A minibinder against a Clostridium innocuum PTS EIIA protein

The site on the PTS EIIA type-2 domain-containing protein from Clostridium innocuum posed a mixed chemical problem. Exposed hydrophobic side chains lay among histidines and charges of both signs, so a binder had to cover the nonpolar surface without stranding the polar groups beside it. All structures and outcomes described here were computed, not measured in experiments.

Target sequence: MSMEDVIVKQCILLKKDVQSKEDALHMLADCLNEEAYITDPSAFLKDIHKREEEFCTYVGHETAIPHAISNCVSKAGIAFLRSDKAFQYGSSDETVKLLFMLAIPKDSNEQHLRMLSSLATKLMHKEFREQLLNAKSISDVYEILMLH

Starting 94-residue minibinder: EEEEEEEEEEEDEEDQIKMFMKVLKILARDALRDIREAREENDGDDDAEEEAEEEIEIVAEEFAKNRKEDGEDREQFERRFRRAIRKFRRILRQ

Backbone model:
């Protein structure tokens, strides 16, 4: 199962600015709830924060991949947010423009490592990140995510 | 123009190594969580630890395939990459 199998097109958000890391996480969790990928955004976000506290998911180049295995997840899904203005995510030097939230059901333990590695493999390429940063529409972002 | 292209290729390789190291740390933490949960639910499943190591190796192989073809740089890169994998395997066993 690759990341393109679980991209939630309706949860691709393009923003000029976000107020904070917490605001960005809430927007993605709320969208996943609206699209019925998760049943309780507050409970899911608790699981996200718990995982993030064990080891921050900032992967460099203004990109982070918050994720959690949770009882709240009905169907595996990846939501995406781009902020034109970078926002602080981890330590003071870690700012984010590209945010991927991965919702992982409890019954797919082994599959989440494949989802994460598939996404990270694409993110290692500067061209992939630049295409996402320069995309002008949600449809363009979706195509970039599906074709790479 | 050619010097800019060569500089971008070298920068991409360094960037890929840095991101790969962070990805390995994330996968290691997830794998440790899987092992802990399997032991609580399913009587301590050694297969979960083995699967985590296999997944890290799959990421490593995909990373190596995505390098641009530069034989000398590729060998140096692969040595650093293998050292990184050994380091994360030690983390998994702690």
């Amino acid at each position: 199962m690759s990341m393109e199998d679980v991209i939630v097109k309706q949860c691709i958000l393009l923003k000029k600015d976000v107020q904070s890391k917490e605001d960005a996480l809430h927007m993605l969790a709320d969208c996943l709830n609206e699209e019925a990928y998760i049943t309780d955004p507050s409970a899911f976000l608790k699981d996200i924060h718990k995982r993030e506290e064990e080891f921050c998911t900032y992967v460099g180049h203004e990109t982070a991949i918050p994720h959690a295995i949770s009882n709240c997840v009905s169907k595996a899904g990846i939501a995406f947010l781009r902020s034109d203005k970078a926002f602080q995510y981890g330590s003071s030097d870690e700012t984010v423009k590209l945010l991927f939230m991965l919702a992982i059901p409890k019954d797919s333990n082994e599959q989440h490592l494949r989802m994460l590695s598939s996404l990270a493999t694409k993110l290692m390429h500067k061209e992939f990140r630049e295409q996402l940063l320069n995309a002008k529409s949600i449809s363009d972002v979706y195509e970039i995510l599906m074709l790479h | 123009e050619e010097e800019e292209e060569e500089e971008e290729e070298e920068e991409d390789e360094e960037d890929q190594i840095k991101m790969f190291m962070k990805v390995l740390k994330i996968l290691a933490r997830d794998a440790l969580r899987d092992i802990r949960e399997a032991r609580e639910e399913n009587d301590g499943d050694d297969d979960a630890e083995e699967e985590a190591e296999e997944e890290i190796e799959i990421v490593a192989e995909e990373f190596a395939k995505n390098r641009k073809e530069d034989g000398e740089d590729r060998e140096q890169f692969e040595r650093r990459f293998r050292r990184a994998i050994r380091k994360f395997r030690r983390i998994l066993r702690q």

The starting binder engaged mainly through helix 1. Its M19, F20, V23, I26 and L27 covered a strip including target V59, I65, L113, L116, A120 and M124, while its D30 paired with target R51. A script chose the substitutions, and each step was made on the running best and compared with it.

Step 1. Q16D with D34E, both in helix 1, ranked better and was carried forward. Binder Q16 had rested against target M124, whereas D16 hydrogen-bonded to target H61 and formed a salt bridge with target R129. Binder D34 had only grazed the surface, but the longer E34 settled against target H112. Either charge pairing or added reach could have helped.

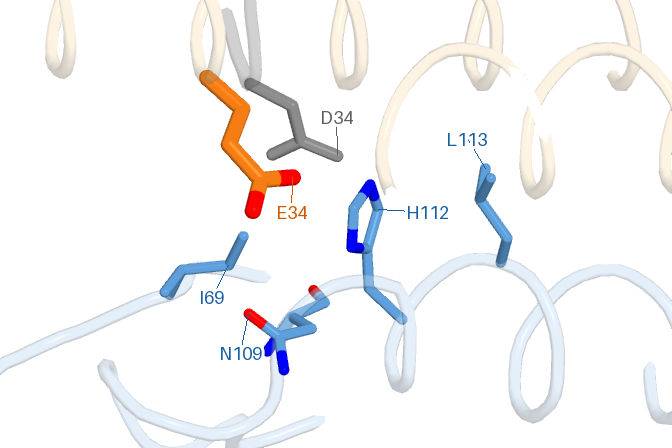
D34E is shown with the old side chain in gray, the new one in orange, and target I69, N109, H112 and L113 in blue. These views use one predicted model apiece and draw its polar contacts as dashes; the text goes by what most predictions agree on, which may be fewer bonds.

Step 2. D30Y with E37D, in helix 1, ranked far worse. Binder D30 had formed a salt bridge with target R51 and a hydrogen bond with target H67, and binder E37 had paired with target K106. The variant could not be placed reliably. Replacing a compact acid with a bulky ring was a plausible cause, though the shorter acid at position 37 may have contributed.

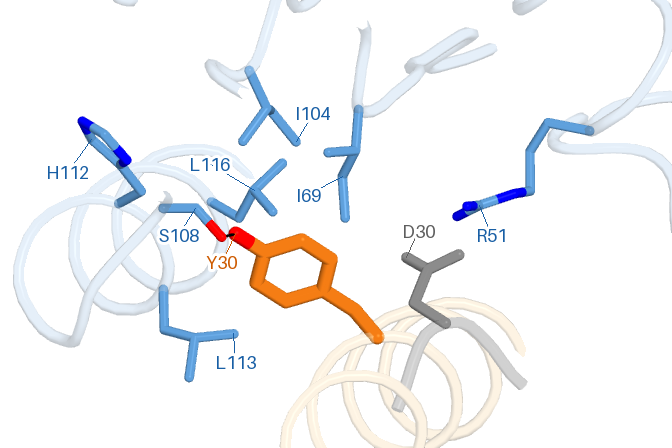
D30Y is shown among target residues including R51, I69, H112 and L116.

Step 3. L92R, in helix 3, underperformed in silico. The leucine had leaned on target L113, while arginine found no lasting partner, and binder L27 also lost touch with L113. The added charge appeared to disturb a small hydrophobic cluster.

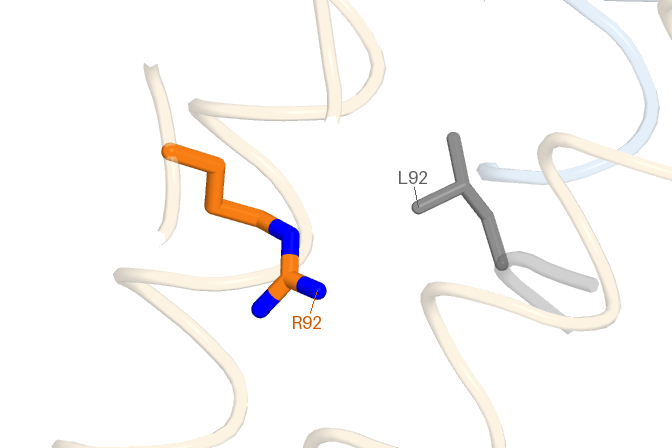
L92R is shown with the earlier binder overlaid on the new pose.

Step 4. The calculation disfavored L27E, in helix 1. The leucine had sat against target L113 and L116, and with glutamate no dependable binding arrangement emerged. Burying a carboxylate against two leucines was probably too costly.

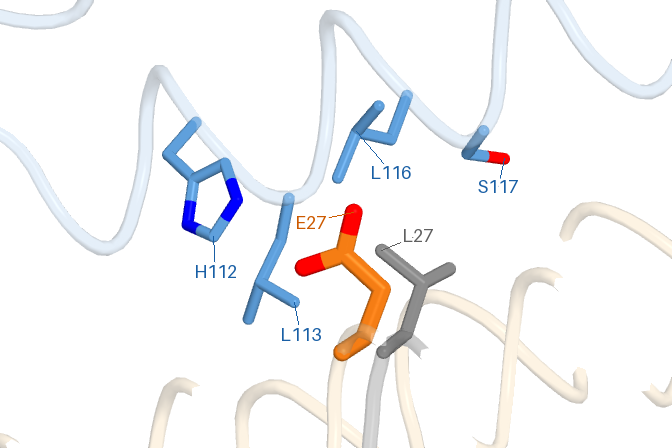
L27E is shown beside target H112, L113, L116 and S117.

Step 5. E62D, in helix 2, outperformed the running best by a large margin in silico and replaced it. Neither acid made a persistent contact with the target. Binder L92 gained contact with target E110, but the contacts did not explain so large an effect.

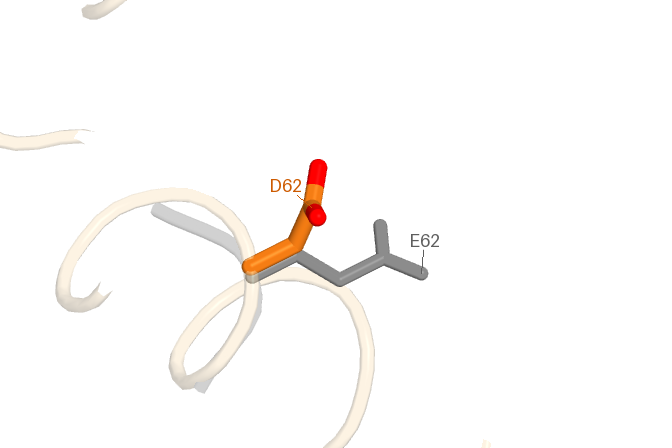
E62D is shown with no target residue near enough to draw.

Step 6. E69D left the ranking essentially unchanged and was not retained. Neither side chain at this loop position engaged the target steadily, consistent with the neutral result.

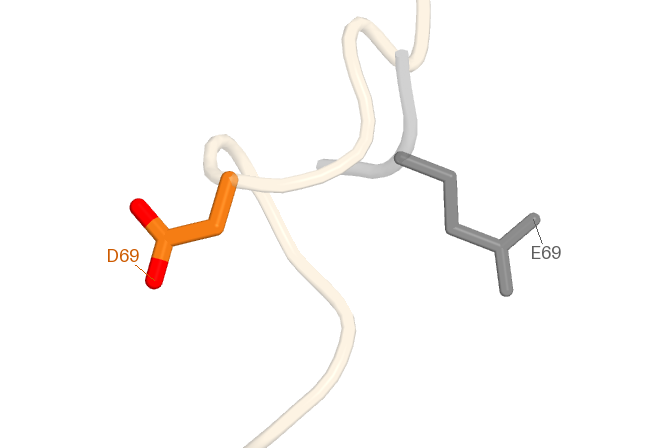
E69D is shown with the earlier binder superimposed on the new pose.

Step 7. L27S with F81M was strongly disfavored by the calculation. Binder L27 had covered target L113, L116 and S117, while binder F81, in helix 3, had just brushed target T121. No trustworthy placement was found for the variant. A small polar serine presumably left the target leucines poorly covered, although its effect could not be separated from that of F81M.

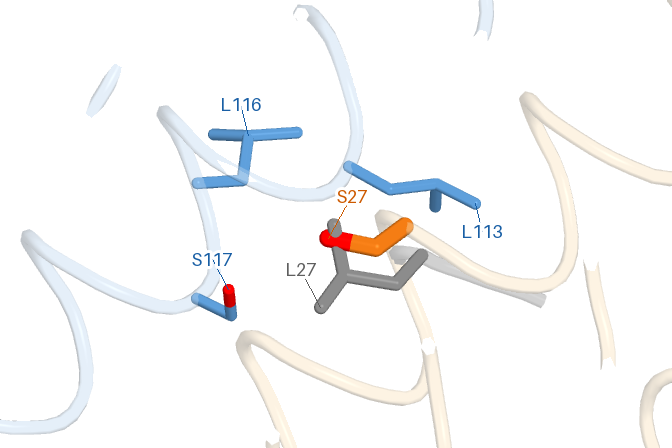
L27S is shown facing target L113, L116 and S117.

Step 8. E34Y with F81L ranked far worse. Binder position 34 exchanged target I69 and H112 for N109, and binder L81 reached target M124. Binder L27 lost target L113, binder E37 lost its salt bridge to target K106, and binder R89 no longer lay against target E110. These losses suggested a poorer fit around that end of the site, attributable to either substitution or both.

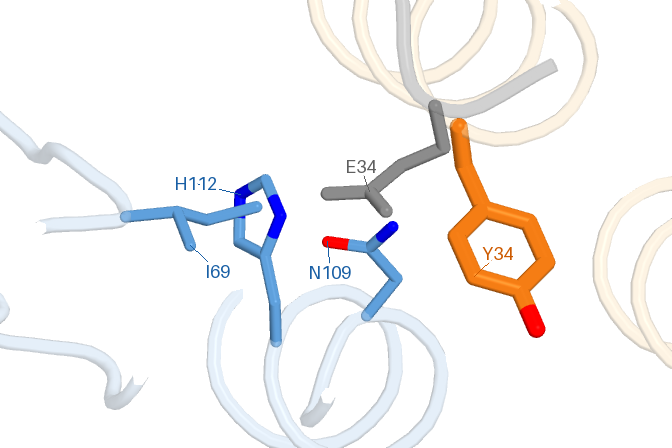
E34Y is shown near target I69, N109 and H112.

Step 9. F20M with F81Y underperformed in silico. In helix 1, binder M20 kept the contact that phenylalanine had made with target M124, whereas binder Y81 lost the marginal one with target T121. The added hydroxyl may have been poorly accommodated, but these small changes gave no clear explanation.

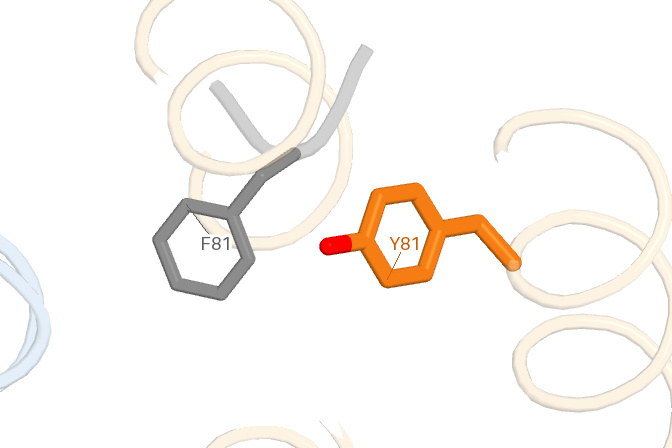
F81Y is shown with the earlier binder overlaid on the new pose.

Step 10. L27M ranked about level with the running best, so leucine stayed. Methionine met the same target residues, L113, L116 and S117, and binder E34 gained a hydrogen bond to target H112. A flexible nonpolar side chain of similar size seemed an adequate replacement.

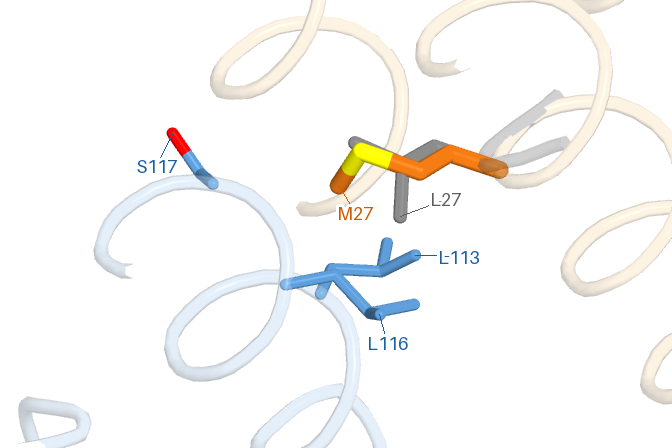
L27M is shown against target L113, L116 and S117.

Step 11. The calculation disfavored R29F with D30E, both in helix 1. Binder F29 kept target F55 and added target R51 and E54, while binder E30 preserved the bonds to target R51 and H67. However, the binder shifted: its K22 paired with target E94 and gave up target F55 and hydrogen bonds to the backbone of target C56 and Y58. Accommodating the ring or the longer acid may have cost those anchors.

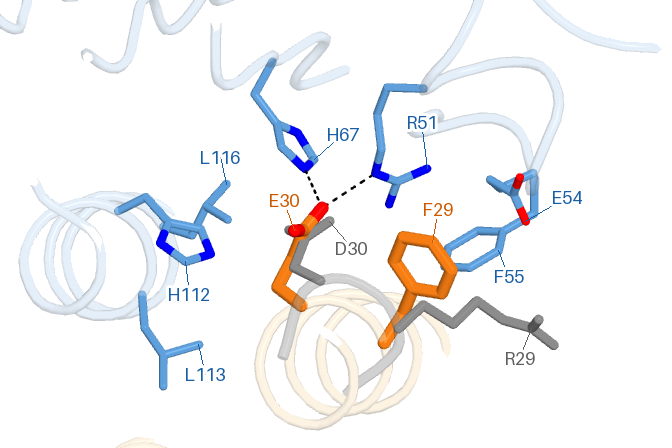
R29F and D30E are shown among target residues including R51, E54, F55, H67 and H112.

Step 12. F20I with R89M was favored by the calculation and became the running best. Binder I20 touched target A120 as well as M124. In helix 3, binder M89 kept the arginine's packing against target E110, L113 and R114, sacrificing a salt bridge to E110 but removing a positive charge beside R114. Binder F77 also replaced binder M19 against target M124. Relieved repulsion and a better nonpolar fit were both plausible reasons.

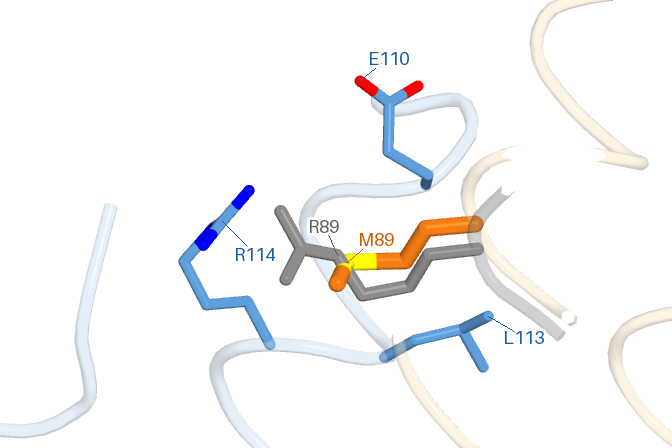
R89M is shown beside target E110, L113 and R114.

Step 13. D16E with L27Y underperformed badly in silico. Binder E16 still bonded to target H61 and R129, and binder Y27 kept the leucine's partners. Some contacts appeared elsewhere, but binder D15 lost target H61, binder I20 lost target A120, and the backbone hydrogen bond from binder I26 to target R51 disappeared. One or both larger side chains may have kept helix 1 from seating well.

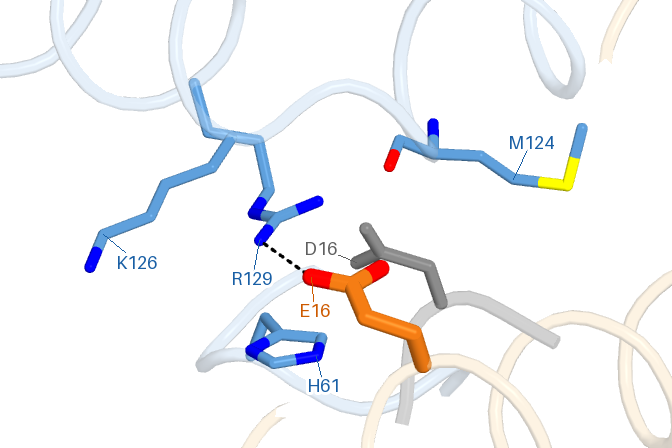
D16E is shown near target H61, M124, K126 and R129.

Step 14. V23F, K25Q and R33N, all in helix 1, together ranked better and were kept. Binder F23 extended the valine's coverage of target V59 and A120 to I65 and L123, suggesting that there had been room for a ring. Binder Q25 stayed on target F55. Binder N33 replaced a salt bridge to target E54 with a hydrogen bond and removed a positive charge near target K50. No substitution could be credited alone.

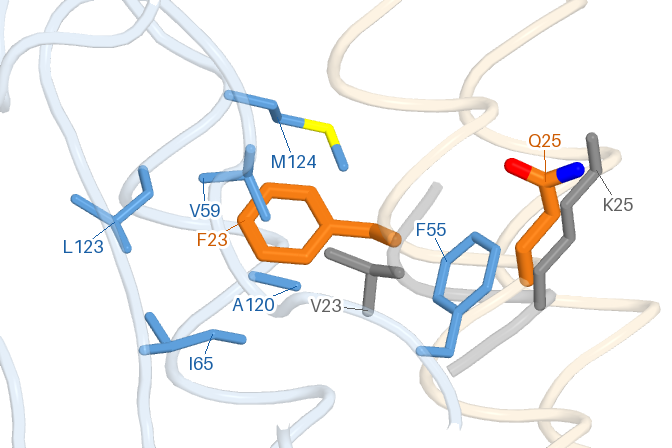
V23F and K25Q are shown with target F55, V59, I65, A120, L123 and M124.

Step 15. E55M with N66Q, in helix 2, ranked far worse. Neither position held a steady target contact before or after. Binder M19 moved from target R129 to M124, helix 3 gained contacts with target M124 and H125, and binder K22 lost its hydrogen bonds to the backbone of target C56 and Y58. The effect seemed indirect, and its origin remained unclear.

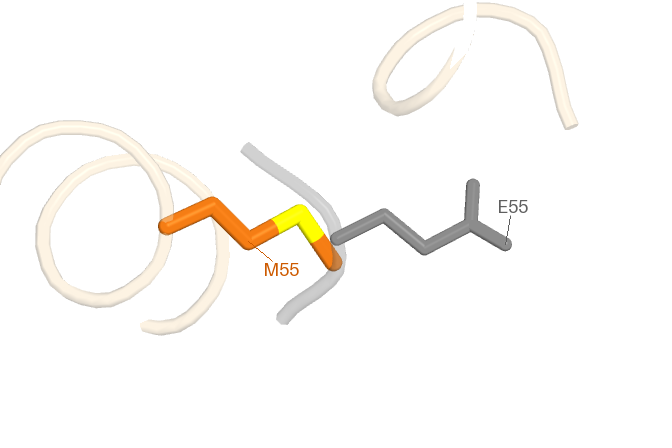
E55M is shown with the earlier binder superimposed on the new pose.

The best design overall came from step 14. It carried Q16D, F20I, V23F, K25Q, R33N, D34E, E62D and R89M, ranked far better than the start, and had a confidently predicted interface.

Final sequence: EEEEEEEEEEEDEEDDIKMIMKFLQILARDALNEIREAREENDGDDDAEEEAEEEIEIVAEDFAKNRKEDGEDREQFERRFRRAIRKFMRILRQ

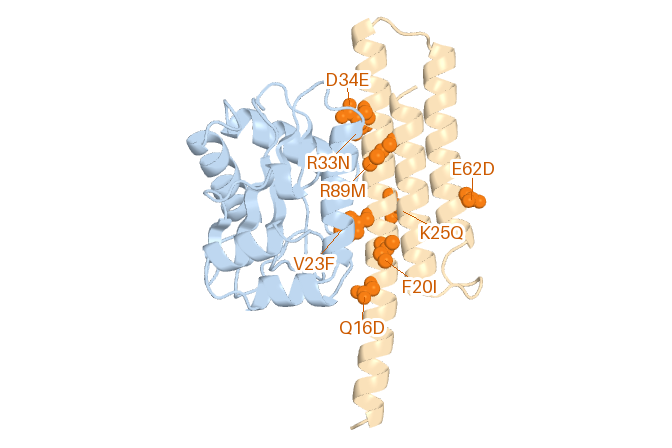
The final complex is shown with the target in pale blue, the binder in pale orange, and side chains that differ from the start as orange spheres.

The predictions favored a nonpolar stripe along binder helix 1: M19, I20, F23 and I26 over target V59, I65, A120, L123 and M124, and leucine or methionine at position 27 over target L113 and L116. Helix 3 extended this cover, with binder F81 on target T121 and M124, and binder F88, M89 and L92 around target L113.

Around that stripe, the favored designs matched acids to the target's bases and histidines: binder D16 to target H61 and R129, binder D30 to target R51 and H67, binder E34 to target H112, and binder E37 to target K106. Binder K22 held the backbone of target C56 and Y58. Neutral residues at binder positions 33 and 89 avoided like charges, and aspartate was preferred at 62 for no evident reason.

The predictions argued against introducing charge at binder positions 27 and 92. Less certainly, because each came with another substitution, they also disfavored serine or tyrosine at 27, enlarging D16 or D30, tyrosine at 34, replacing F81, and changing E55 and N66 together.